User: Which surface of the target, a bacterial RecO N-terminal domain-containing protein, does this minibinder cover?

Target: MKIKSHALVLKTTIFKESSLIIRLFTREKGKSTYIVKAAMRQKSPNKAIYQQLNEVEINYTHHPKKQIHPVYSVKLVNDWENICADLKKTVLCTSMLEIIDKSYDEEIPDTKTYDTLQSVMLYFDHNNKNLNNAFYYFILHFLKNSEYDILSAKKHPIILRFQQKNPNLLDDLNLIFDLDLNGMHKSKNMPNYERKIMTRFMSELVRYHFPDVKSFKVAKDLFS

Starting binder: SKEREEEFMAEVREQAKKIIRNDGAIFPGMFSSEGKTLDEQVDDLIEWARPLVERRLKKYLAQ

Expert: Its two helices and connecting loop cover a mostly helical surface, where the target's hydrophobic Leu87, Val91 and Leu92 lie near its basic Lys88 and Arg195. All structures and effects described here are model predictions, plausible but untested.

User: Each trial alters the template, the best binder so far; let's say named residues are the target's unless assigned to the binder. What do Q15D, F27Y and M30I do?

Expert: Binder Gln15 starts against Leu87 and binder Phe27 against Val91, while the methionine only grazes the target. The trial is computed to be neutral, so the template stays. In a shifted pose, aspartate retains Leu87, tyrosine skims Val91 and isoleucine has no steady partner. Binder Phe31 reaches Arg207, perhaps compensating.

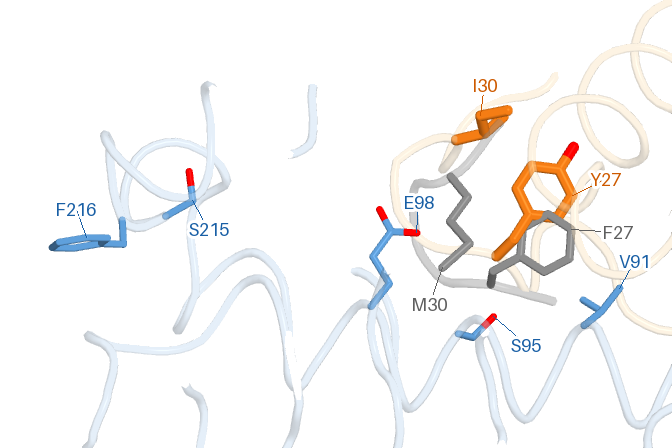
F27Y and M30I near Val91, Ser95 and Phe216, with old side chains gray, new ones orange and target residues blue. Here and below, any dashes link polar atoms that lie close in one sampled model; the description keeps to bonds found in a majority of the models.

User: What about W48F, L52I and R56E?

Expert: On the second helix, tryptophan touches Val91 and Thr94 and hydrogen-bonds to Glu98; leucine meets Leu53, Thr90 and Thr94; arginine bonds to the backbone of Cys84 and Ala85. This combination is computed to be favorable and becomes the template. The binder shifts, laying phenylalanine across Val91, Thr94 and Ser95, isoleucine among Gln52, Leu53, Cys84 and Thr90, and glutamate against Cys84. A better fit may outweigh the lost hydrogen bonds.

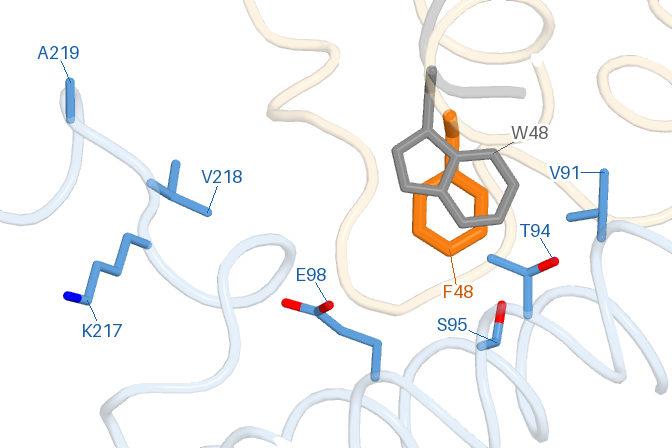
W48F beside Val91, Thr94, Ser95 and Glu98.

User: And I19E, N22Q and G29L?

Expert: The isoleucine rests on Leu87 and Lys88, the asparagine hydrogen-bonds to Asn192, and the glycine backbone bonds to Ser215. Replacing them is computed to be unfavorable. Leucine finds Thr199 as the pose moves, but glutamate keeps only Lys88, glutamine disengages, and binder Asp23 loses its bonds to Lys88 and Asn132. Disturbing this polar cluster probably contributes.

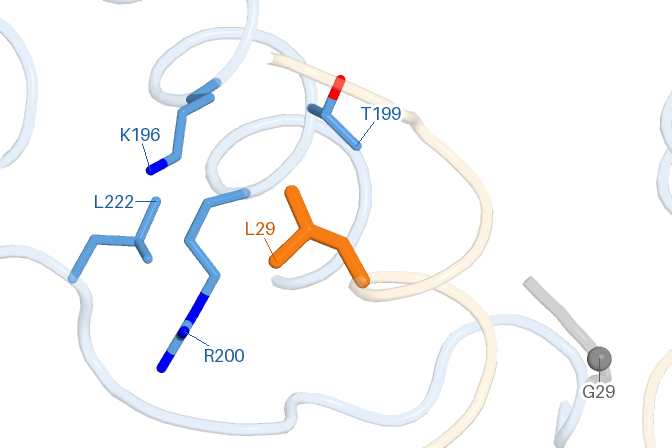
G29L near Thr199 and Arg200, with the old binder overlaid on the new pose.

User: How do Q15R, D23N and P28A fare?

Expert: Binder Gln15 touches Leu87; the aspartate forms salt bridges with Lys88 and Arg195 and bonds to Asn132; the proline nestles against Ser95, Ile99 and Phe135. The result is computed to be strongly unfavorable. The binder moves, and the new residues make faint contact at most. Removing a negative charge and adding a positive one plausibly suits this basic patch poorly, though losing proline could matter too.

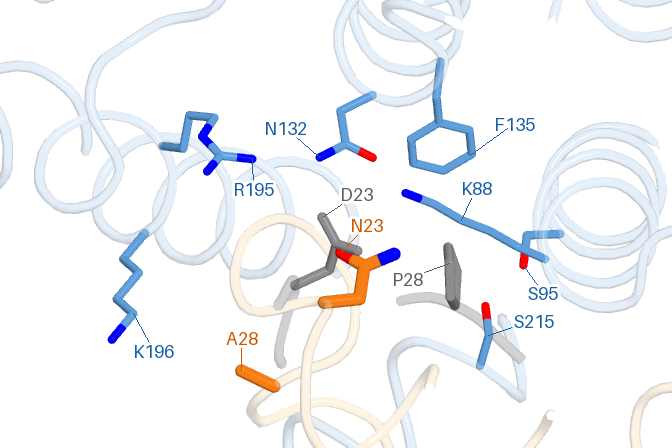
D23N and P28A with Lys88, Asn132, Phe135 and Arg195.

User: What happens with A16Y, G29A and L45H?

Expert: Beforehand, the alanine brushes Leu87, the glycine bonds to Ser215, and the leucine covers Leu87 and Val91. These substitutions are computed to be strongly unfavorable. Tyrosine now covers that pair, histidine keeps only Val91, and the Ser215 bond disappears. Binder Phe48 loses Val91, suggesting crowding on the hydrophobic patch.

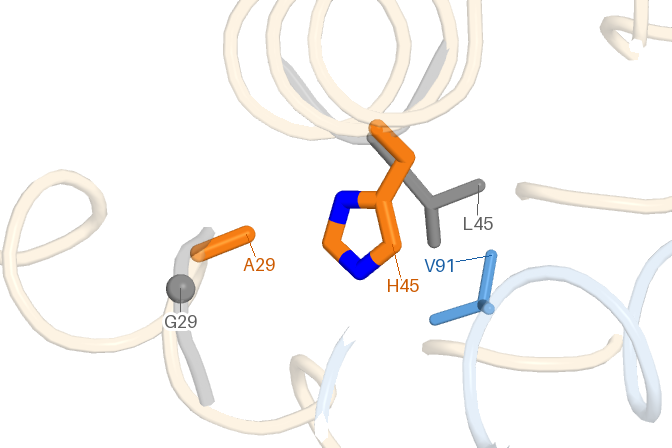
G29A and L45H with Val91, the old binder superimposed on the new pose.

User: And I26N with I52S?

Expert: The loop isoleucine touches Val91 and Leu92; the helical one, Gln52, Leu53, Cys84 and Thr90. Computed to be favorable, the pair is carried forward. Asparagine lies against Arg200 and serine keeps just Thr90. The loop may settle better, since binder Phe27 gains Thr199, binder Phe31 gains Lys217, and the backbone of binder Pro28 bonds to Ser95.

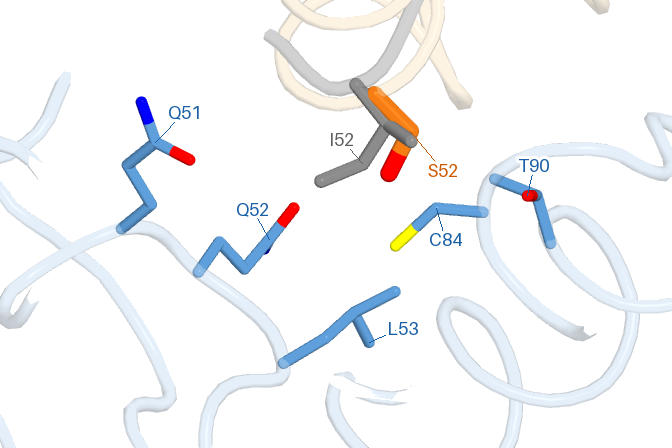
I52S beside Gln52, Leu53, Cys84 and Thr90.

User: What of V12M, N22S and F48Q?

Expert: The valine grazes Leu87, the asparagine bonds to Asn192, and the phenylalanine spans Val91, Thr94, Ser95 and Glu98. This trial is computed to be strongly unfavorable. In the altered pose, methionine remains peripheral and serine has no steady contact. Glutamine touches Val91 and bonds to Thr94 and Ser215, apparently too little to offset losing the ring and the Asn192 bond.

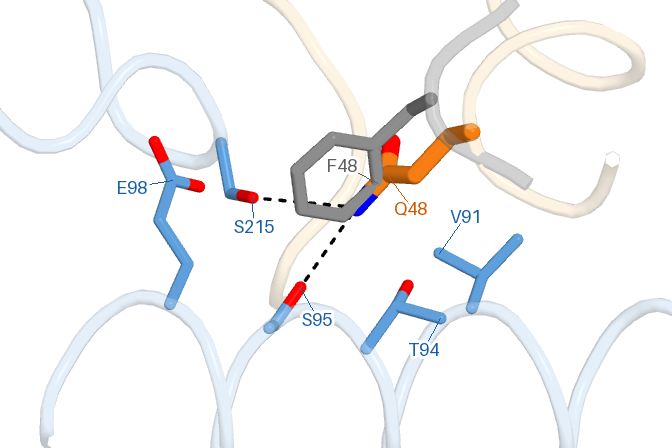
F48Q among Val91, Thr94 and Ser215.

User: How about I19L and N22Q?

Expert: On the first helix, isoleucine contacts Leu87 and Lys88, and asparagine bonds to Asn192. Although conservative, the pair is computed to be strongly unfavorable. Leucine preserves both contacts, whereas glutamine loses the hydrogen bond. Its longer side chain is the likelier culprit, though neither substitution is tested alone.

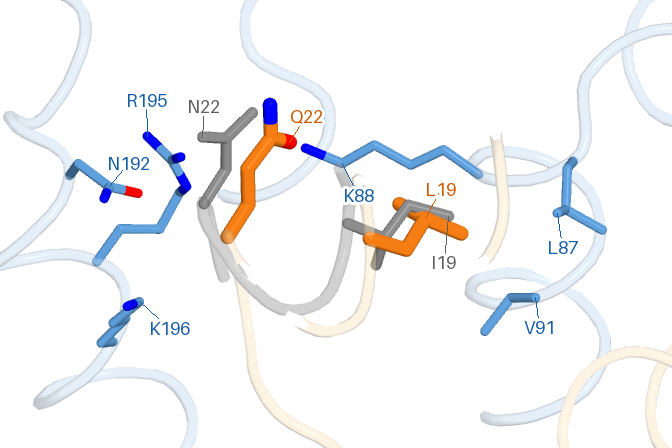
I19L and N22Q near Leu87, Lys88 and Asn192.

User: What do P28L, S32E and R55N do?

Expert: The proline touches Ile99, Phe135 and Ser203, its backbone bonding to Ser95; the serine skims Lys214; the arginine bonds to Gln51 and the Gln52 backbone. The change is computed to be unfavorable. Leucine keeps proline's packing but switches the bond to Ser203, glutamate stays marginal, and asparagine merely touches Gln51. A looser loop or the loss of arginine's reach may be responsible.

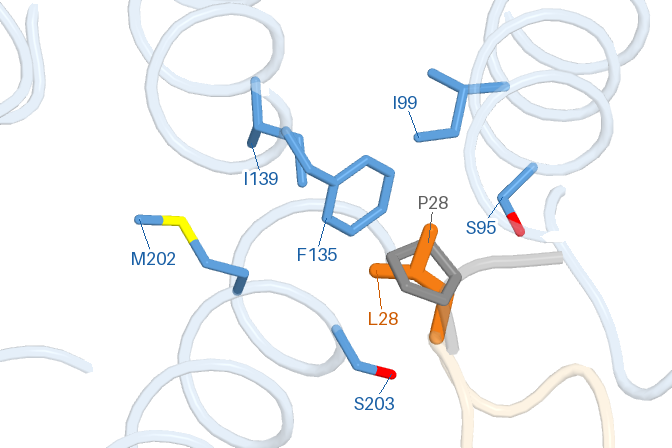
P28L beside Ser95, Ile99, Phe135 and Ser203.

User: And F27L with S52H?

Expert: The ring lies across Val91, Leu92 and Thr199, and the serine against Thr90. Together the substitutions are computed to be unfavorable. Leucine trades Leu92 for Phe135. Histidine adds Leu53 and bonds to Gln52, but binder Pro51 and binder Arg55 lose interactions with that glutamine, so histidine may displace its neighbors.

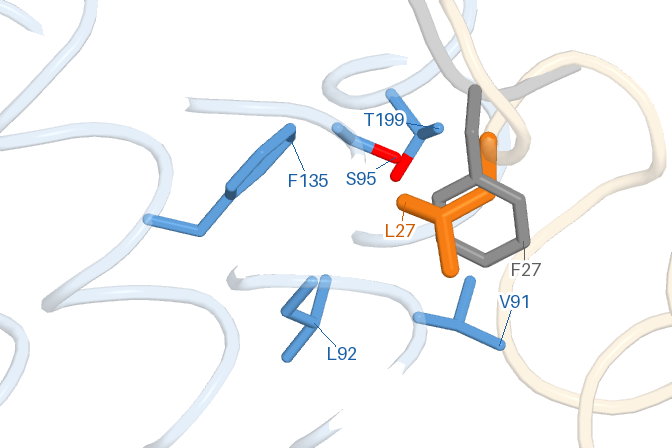
F27L among Val91, Leu92, Phe135 and Thr199.

User: What about R21H, A49Y and E56G?

Expert: The arginine's backbone bonds to Lys196; the alanine lightly touches Leu87, Thr90 and Val91; the glutamate meets Cys84 and Ala85. The outcome is computed to be strongly unfavorable. Tyrosine presses against Val91 and Thr94, while histidine and glycine hardly engage. Its bulk may drive the accompanying shift, in which binder Asn22 leaves Asn192, and glycine may weaken the helix.

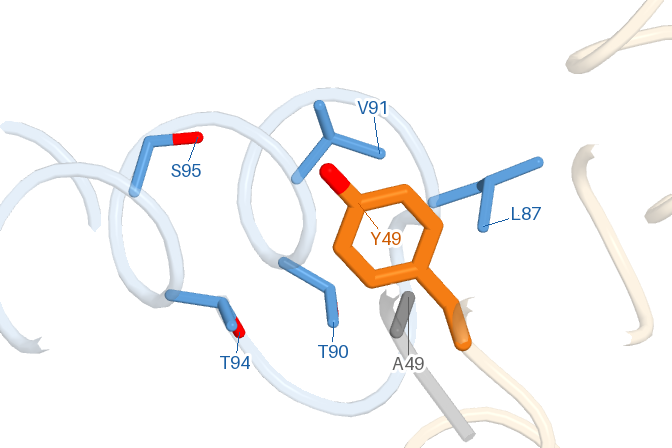
A49Y facing Thr90, Val91 and Thr94.

User: How do F31K, L45M and S52I fare?

Expert: The phenylalanine contacts Phe216 and Lys217, the leucine Leu87 and Val91, and the serine Thr90. This set is computed to be favorable, giving a new template. Lysine has no steady partner and methionine keeps Val91, while isoleucine regains Gln52, Leu53 and Cus84. That packing may help, as may a new bond from binder Gln15 to the Leu87 backbone.

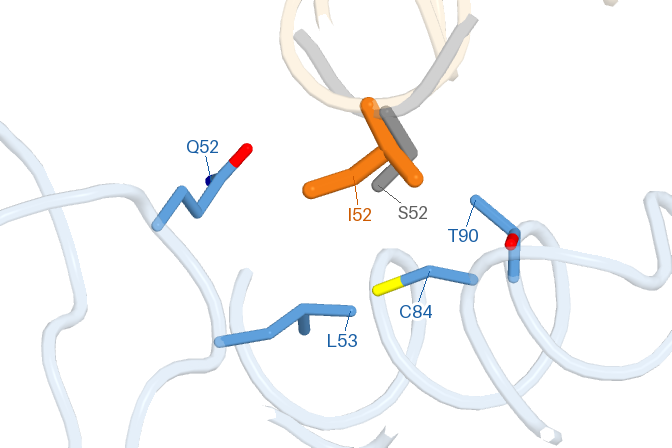
S52I beside Gln52, Leu53, Cys84 and Thr90.

User: And F27I with E56Q?

Expert: The ring now reaches Val91, Leu92, Phe135 and Thr199; the glutamate touches Cys84. The effect is computed to be neutral, leaving the template unchanged. Glutamine keeps Cys84, but isoleucine retains only Val91. The contacts don't explain why that loss is tolerated.

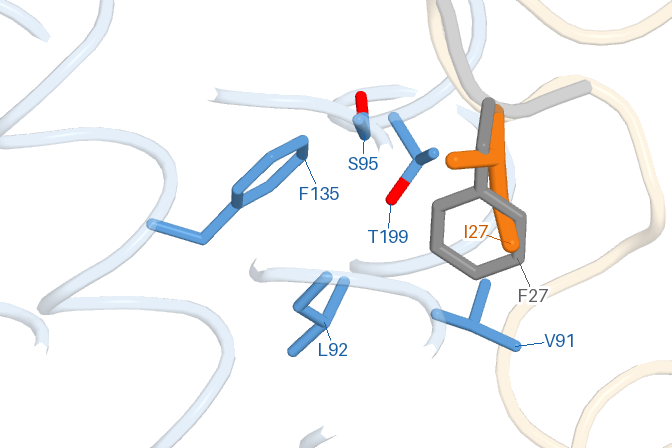
F27I with Val91, Leu92, Phe135 and Thr199.

User: What happens with N26W, E34M and F48N?

Expert: The asparagine meets Arg200 and bonds through its backbone to Ser203, the glutamate has no steady contact, and the phenylalanine covers Val91, Thr94 and Ser95. Exchanging them is computed to be strongly unfavorable. Tryptophan reaches Leu92, Asn132, Phe135 and Thr199, but methionine stays unengaged and the new asparagine scarcely touches the target. Losing the phenylalanine probably hurts, as may the first helix's lost bonds to Asn192 and Lys196.

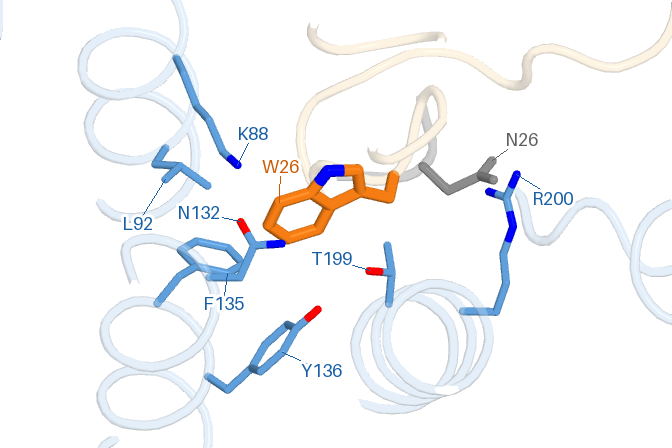
N26W near Leu92, Asn132, Phe135 and Arg200.

User: What about Q15H and F27K?

Expert: The glutamine touches Leu87 and bonds to its backbone; the ring spans Val91, Leu92, Phe135 and Thr199. The pair is computed to be strongly unfavorable. The binder cannot be placed reliably, so its new contacts are unknown. Lysine's charge in a largely hydrophobic site is one possible cause.

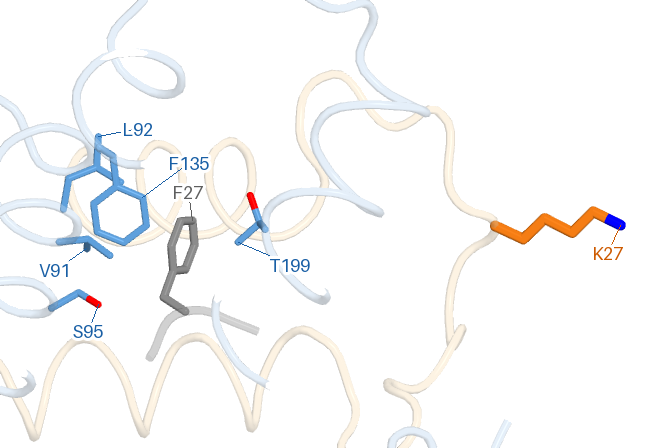
F27K near Val91, Leu92 and Phe135, with the variant overlaid on the template's pose.

User: Which design ranks best overall?

Expert: The template carrying I26N, F31K, L45M, W48F, L52I and R56E: SKEREEEFMAEVREQAKKIIRNDGANFPGMKSSEGKTLDEQVDDMIEFARPIVERELKKYLAQ

It is computed to be far more favorable than the start, with a confidently predicted interface.

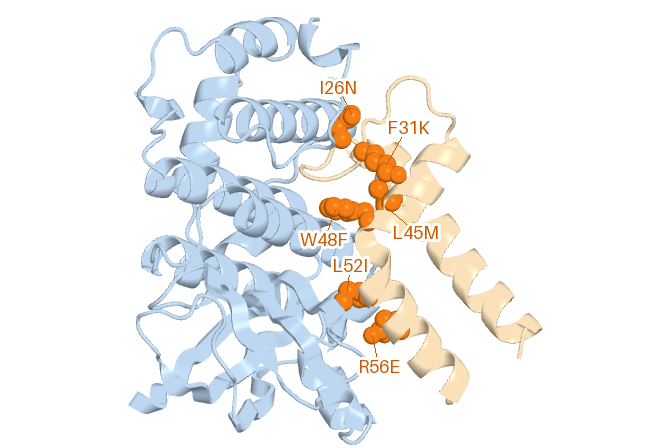
The final complex, with the target pale blue, the binder pale orange and side chains that differ from the start as orange spheres.

User: What does this target want from a binder?

Expert: The substitutions come in groups, so individual roles are inferred. The predictions favor a first helix that sets its Gln15 and Ile19 against the target's Leu87, with a short amide at position 22 for Asn192 and an acid at 23 for Lys88 and Arg195. In the loop, they favor proline at 28 against Ile99 and Phe135, and an uncharged, largely hydrophobic residue at 27 near Val91; position 26 can be polar. On the second helix, they favor phenylalanine at 48 over Val91 and Thr94, and leucine or methionine at 45, while both isoleucine and serine appear at 52 in favorable trials. They disfavor combinations that replace binder Asn22 or binder Asp23, put an amide at 48, add bulk at 16 or 49, or place lysine at 27.